Scientist: The target is a lactococcin 972 family bacteriocin from Bacillaceae, and the binder is a nanobody.

Target: MIKKLALGVVASSMLLGFGVGDLGGASKAEAAVPVEASISPKNVSRTGSSTSVTKTLSWGGGTGSSYHVYYNDGKYAAIDDRYSSYRTTNTSSYSISSSTTSKTWNDFLRVTGSKVATDSGTIKLSR

Starting design: QVQLQESGGGLVQPGGSLRLSCAASGTGSLSFAVGWYRQAPGKERELVASIVLERITNYAESVEGRFTISRDNVKNTLYLQMNSLKPEDTAMYYCRDLVDKSWGQGTQVTVSS

Modelled complex:
């Protein structure tokens, strides 16, 4: 994650040669990477009347090393805390009643560092 | 801290519709994550619907297809459109800001003939 954020993104206000514009000479401008956030796996499909789903939540970038992480698993705010690390995992349980053939929950990740990044995904459970 | 005020509850016949509103007031605005809960007599408070960033929605199994959550950020108001109401939807309905965890005072919905 950090290597991609640090190396693959030229996110500053366009390095057009108006100041520190060139890739070869602008290591500080290249370090101005936006905050990124991801959920993995993003979309999960399971069969049964209940399931337990583990997702990896990853983030990074920006100008700081402390992040507020909000993760809603489609039912609860499962994570709402500050981190100095760059990832965590969450495991949530999902179930459907005998009268339901399938249901989808929509999960959501918001990470606030120097900027805000979000990601979203799904959990589907079918009989 | 945001203060939440629900309105729109009342008595309605089975099959009817109601629209609940939740206005935020005081010094705060509704956060990016808000929802509706309900509590029937003798039962625990349950999530009915939630909306995140105006578009990511989740519904309780019992209301899916009948209820619709929405919000208006200009009016700083959260809504719950409740269609095809059933007696089992009778409950006190609460607005909640899911980030700062504040609750409204509730509005009663009663579905009976």
């Amino acid at each position: 994650m950090i290597k991609k954020l640090a190396l693959g993104v030229v996110a500053s206000s366009m390095l057009l040669g108006f100041g520190v514009g060139d890739l070869g000479g602008a290591s500080k401008a290249e370090a101005a990477v936006p905050v990124e956030a991801s959920i993995s796996p993003k979309n999960v499909s399971r069969t049964g009347s209940s399931t337990s789903v583990t997702k990896t939540l990853s983030w990074g970038g920006g100008t700081g090393s402390s992040y507020h992480v909000y993760y809603n698993d489609g039912k609860y705010a499962a994570i709402d805390d500050r981190y100095s690390s760059y990832r965590t995992t969450n495991t949530s349980s999902y179930s459907i009643s005998s009268s339901t053939t399938s249901k989808t929950w929509n999960d959501f990740l918001r990470v606030t560092g120097s900027k805000v990044a979000t990601d979203s995904g799904t959990i589907k459970l079918s009989r | 801290q945001v203060q939440l005020q629900e309105s729109g509850g009342g008595l309605v016949q089975p099959g009817g519709s109601l629209r609940l509103s939740c206005a935020a007031s005081g010094t705060g605005s509704l956060s990016f994550a808000v929802g509706w809960y309900r509590q029937a007599p003798g039962k625990e408070r349950e999530l009915v619907a939630s909306i995140v960033l105006e578009r990511i929605t989740n519904y309780a199994e019992s209301v899916e297809g009948r209820f619709t959550i929405s919000r208006d950020n200009v009016k700083n108001t959260l809504y719950l459109q409740m269609n095809s109401l059933k007696p089992e939807d009778t409950a006190m309905y609460y607005c909640r800001d899911l980030v700062d965890k504040s609750w409204g005072q509730g509005t009663q919905v009663t579905v009976s003939s």

Where do they meet?

Colleague: On target strands carrying Y70, K103, N106, F108 and R110, plus nearby loops. Numbering is sequential along each chain rather than by an antibody scheme. All structures and binding effects here are computed, not measured. Each step edits the baseline, meaning the best design so far.

Scientist: Claim: A33K, in CDR1, makes a better binder than the starting design. Agree or disagree?

Colleague: Disagree; predicted binding is far worse. The binder's small A33 rests against target Y70, and with lysine there is no reliably placed complex. A long, charged side chain probably doesn't fit beside that ring.

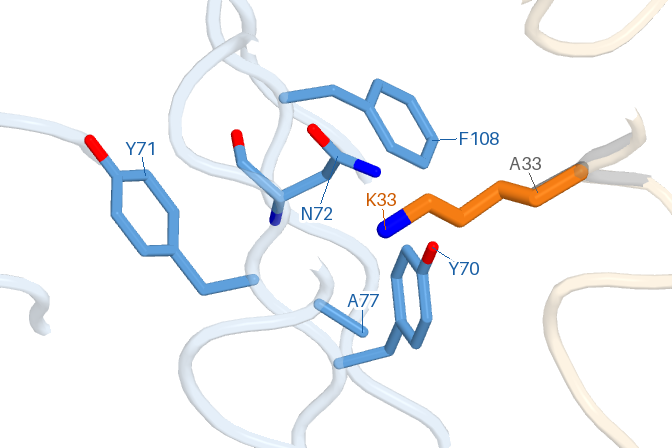
A33K laid onto the earlier pose, with the old side chain gray, the new one orange, and target residues including Y70, N72 and F108 blue. Throughout, dashed lines are the polar contacts of just the one model drawn; the text counts only contacts that most of the models share.

Scientist: Should I prioritize L98Y, in CDR3?

Colleague: No, predicted binding falls. Binder L98 only grazes target Y70, N72 and A77. Tyrosine also reaches target K75 and D80, but such faint contacts may not repay accommodating a rigid ring.

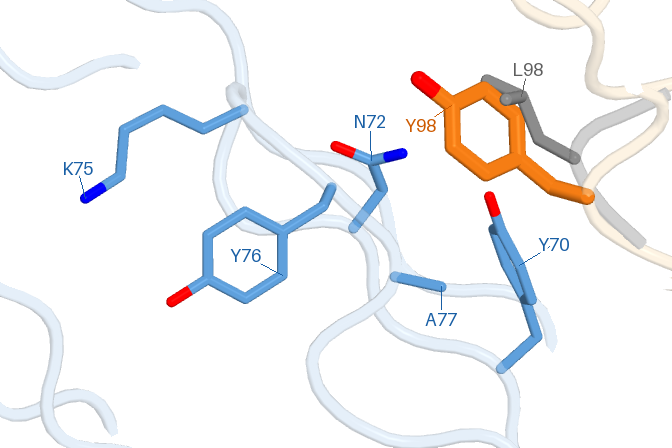
L98Y with target Y70, N72, K75, Y76 and A77.

Scientist: Does L98M undermine what the baseline does well?

Colleague: No, it is predicted to keep pace. Methionine brushes the same target residues as leucine, plus K75. A flexible hydrophobic chain seems tolerable here but adds little, so L98 stays.

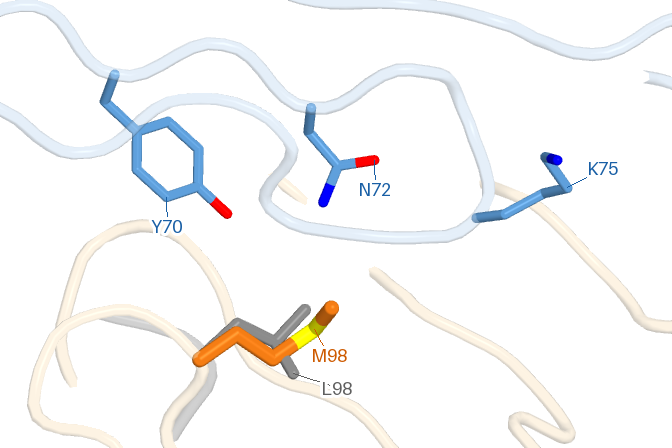
L98M with target Y70, N72 and K75.

Scientist: Is F32K, in CDR1, going to bind worse?

Colleague: Yes, far worse in the prediction. Binder F32 lies against target Y70, F108 and R110, while the lysine variant has no dependable binding arrangement. It gives up an aromatic surface and probably brings positive charge near the arginine.

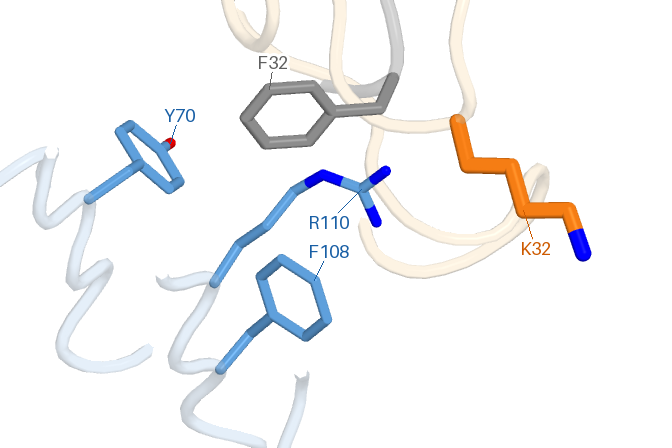
F32K with target Y70, F108 and R110.

Scientist: Suppose I claim that L53V, in CDR2, beats the baseline.

Colleague: I disagree; predicted binding is about equal. Leucine and the shorter valine both meet target F108, suggesting that this contact doesn't need leucine's full reach. The edit isn't kept.

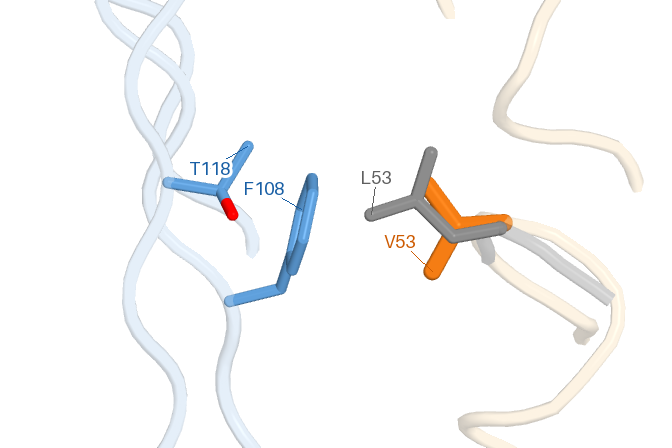
L53V with target F108 and T118.

Scientist: Does L53F deserve priority when I choose binders to make?

Colleague: No, expected binding drops. Phenylalanine touches target F108 just as leucine does, so the contacts don't explain the loss. Pairing aromatic rings is no guarantee of a gain.

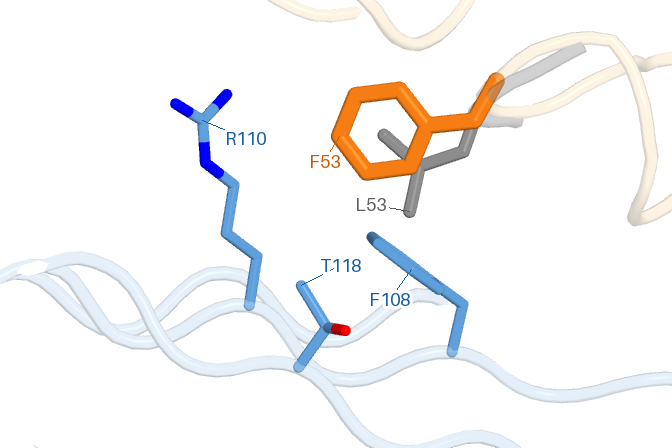
L53F with target F108, R110 and T118.

Scientist: Does I56F, in CDR2, undercut the baseline?

Colleague: Yes, predicted binding suffers badly. Binder I56 sits against target N106 and F108, and with phenylalanine the binder's placement becomes uncertain. The ring may be too broad for a space that suits a branched aliphatic chain.

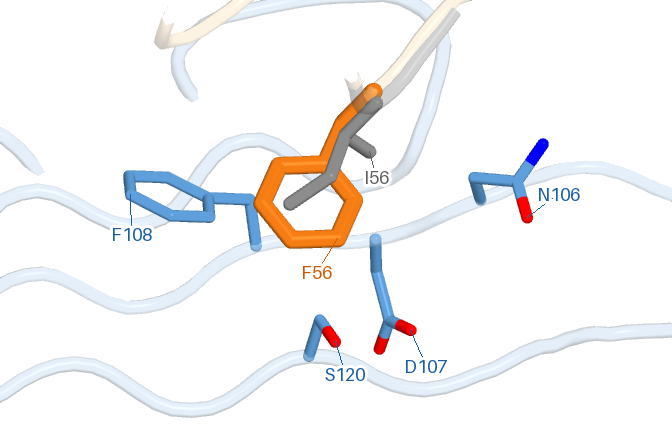
I56F with target N106, D107, F108 and S120.

Scientist: Will F32I bind the target worse?

Colleague: Yes, much worse, as modelled. No trustworthy arrangement replaces the ring's contacts with target Y70, F108 and R110. Since isoleucine and lysine both fare poorly, this position likely needs a flat aromatic face, beyond simple hydrophobicity.

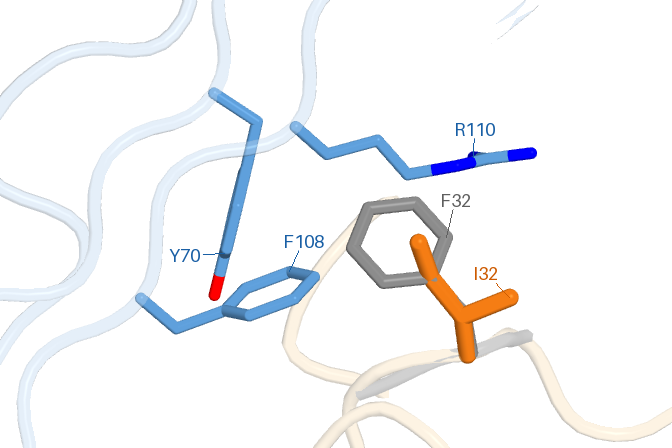
F32I laid onto the earlier pose, with target Y70, F108 and R110.

Scientist: Claim: N58Y, in CDR2, improves on the baseline. Agree?

Colleague: Disagree; computed binding is far worse. Binder N58 nestles against target G74 and N106 and hydrogen-bonds to the N106 backbone. The tyrosine variant can't be placed with confidence, perhaps because its bulk disrupts that close polar fit.

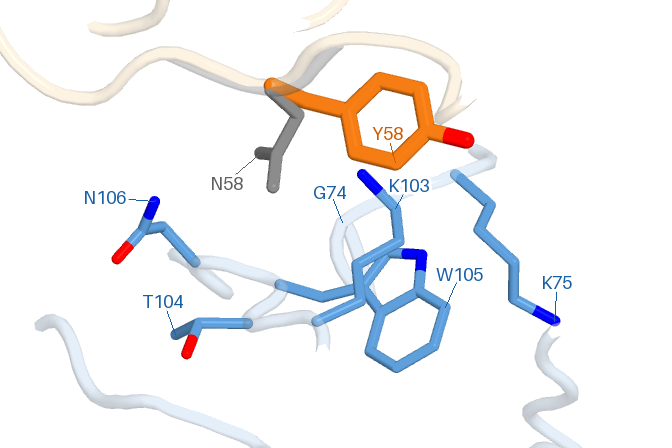
N58Y laid onto the earlier pose, with target residues including G74, W105 and N106.

Scientist: Should I prioritize V52I, in CDR2?

Colleague: Yes, predicted binding rises sharply. Binder V52 contacts target F108; isoleucine keeps that contact and also reaches target N72. Its extra carbon plausibly fills a gap while preserving valine's branching near the backbone. This becomes the baseline.

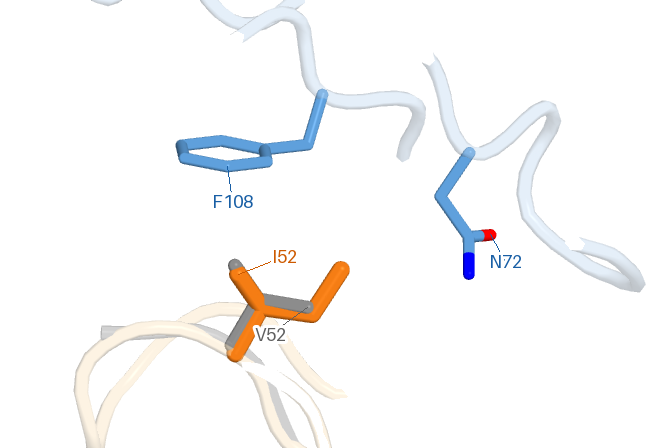
V52I with target N72 and F108.

Scientist: Does Y59E, in CDR2, undermine that baseline?

Colleague: Yes, the predicted loss is large. The binder's backbone hydrogen bond from position 59 to target K103 survives, but its framework residue E61 loses contact with target I96. Tyrosine may help position this stretch of the binder.

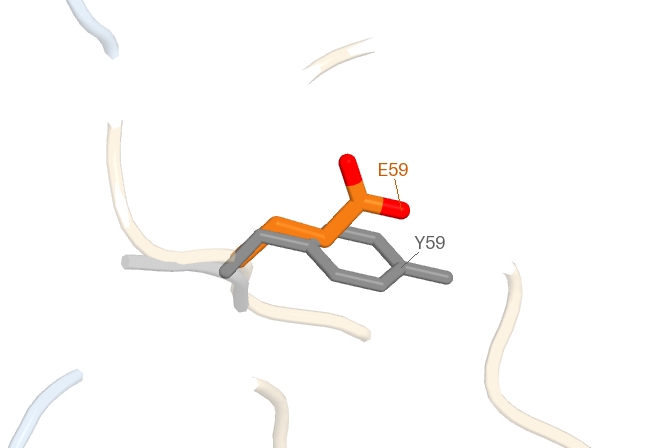
Y59E, with no target residue close enough to be drawn.

Scientist: Is Y59R going to bind worse?

Colleague: Yes, it is expected to be far worse. The complex is too uncertain to say whether the backbone bond to target K103 remains. With both charges faring badly, losing tyrosine is a likelier cause than repulsion alone.

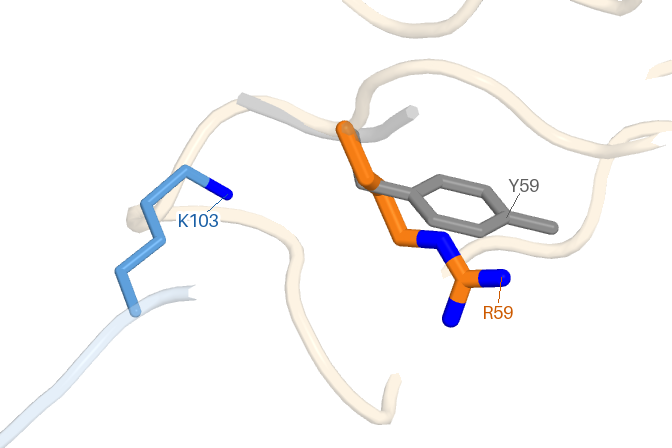
Y59R laid onto the earlier pose, with target K103.

Scientist: Claim: Y59D binds better than the baseline. Agree or disagree?

Colleague: Disagree; modelled binding is much worse. Aspartate keeps the backbone bond and adds a salt bridge to target K103. Apparently that charge pair can't replace what tyrosine provides.

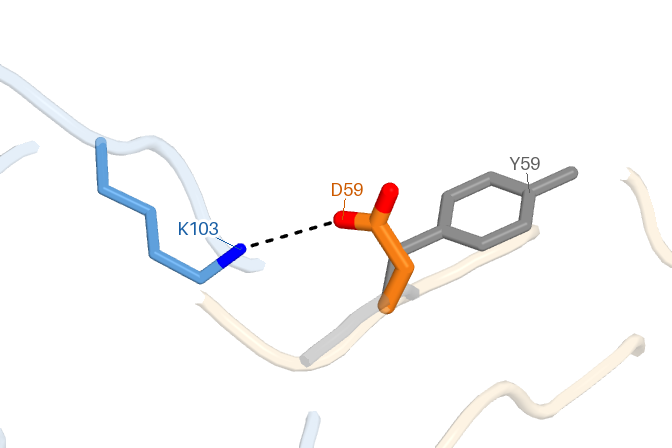
Y59D with target K103.

Scientist: Is L53E worth prioritizing?

Colleague: Yes, predicted binding rises. Glutamate retains leucine's contact with target F108 and gains a salt bridge to target R110. Its methylene groups probably serve the ring while its carboxylate pairs with the arginine. It joins V52I in the baseline.

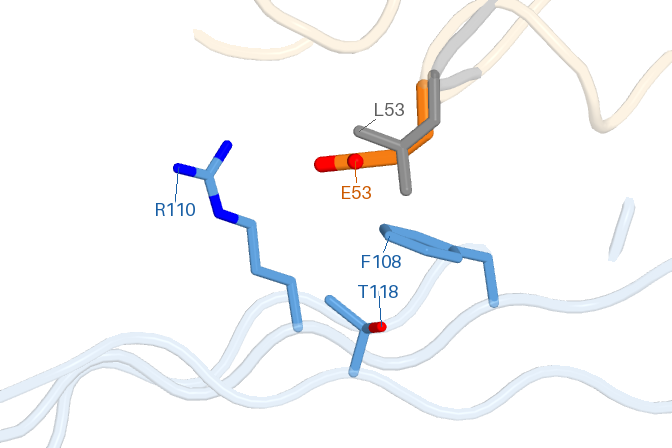
L53E with target F108, R110 and T118.

Scientist: Does Y59N undermine what this baseline does well?

Colleague: Yes, computed binding weakens. The backbone bond to target K103 persists, so that contact doesn't explain it. A neutral replacement losing ground too suggests that tyrosine's ring matters, perhaps by supporting the binder's own shape.

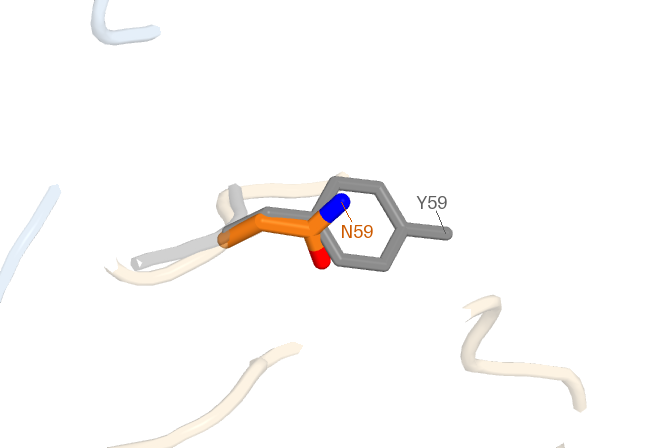
Y59N, with no target residue near enough to show.

Scientist: Is T57L, in CDR2, going to bind worse?

Colleague: No, about equally in the prediction. Binder position 57 hydrogen-bonds to target N106 through its backbone with either residue, which may be why the swap matters little. T57 stays.

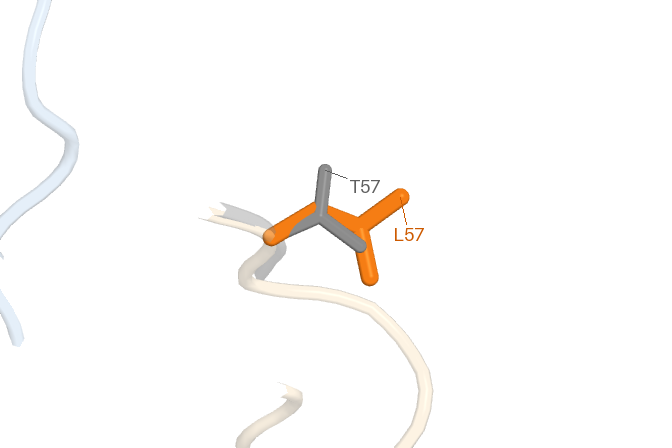
T57L, with no target residue close enough to appear.

Scientist: Which design is best overall?

Colleague: V52I+L53E, which is predicted to bind far better than the start, with a confidently modelled interface.

Final design: QVQLQESGGGLVQPGGSLRLSCAASGTGSLSFAVGWYRQAPGKERELVASIIEERITNYAESVEGRFTISRDNVKNTLYLQMNSLKPEDTAMYYCRDLVDKSWGQGTQVTVSS

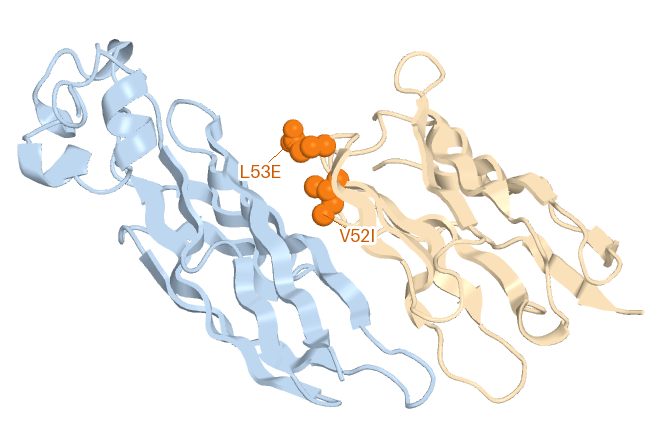
The whole final complex, with the target pale blue, the binder pale orange and the V52I+L53E side chains as orange spheres.

Scientist: So what does this target want from a binder?

Colleague: The predictions favor a close fit around target Y70 and F108. On the binder, that means aromatic F32, small A33, and branched aliphatic I52 and I56. Glutamate suits position 53, where it meets target F108 and pairs with R110. Along the target strand from K103 to N106, they favor compact, polar N58 and the backbone bonds from binder positions 57 and 59, with tyrosine kept at 59.

The final model also pairs binder E64 with target K103 and binder K101 with target D80, while binder E61 holds the target loop around S97. Binder L47 and V99 meet target K75 and Y70, respectively. No step edits those positions, so their preferences are unknown.

The predictions argue against lysine at 32 or 33, isoleucine at 32, and bulky rings at 53, 56, 58 or 98. They favor modest additions that preserve the existing fit, and a new salt bridge helps only if the side chain it replaces can be spared.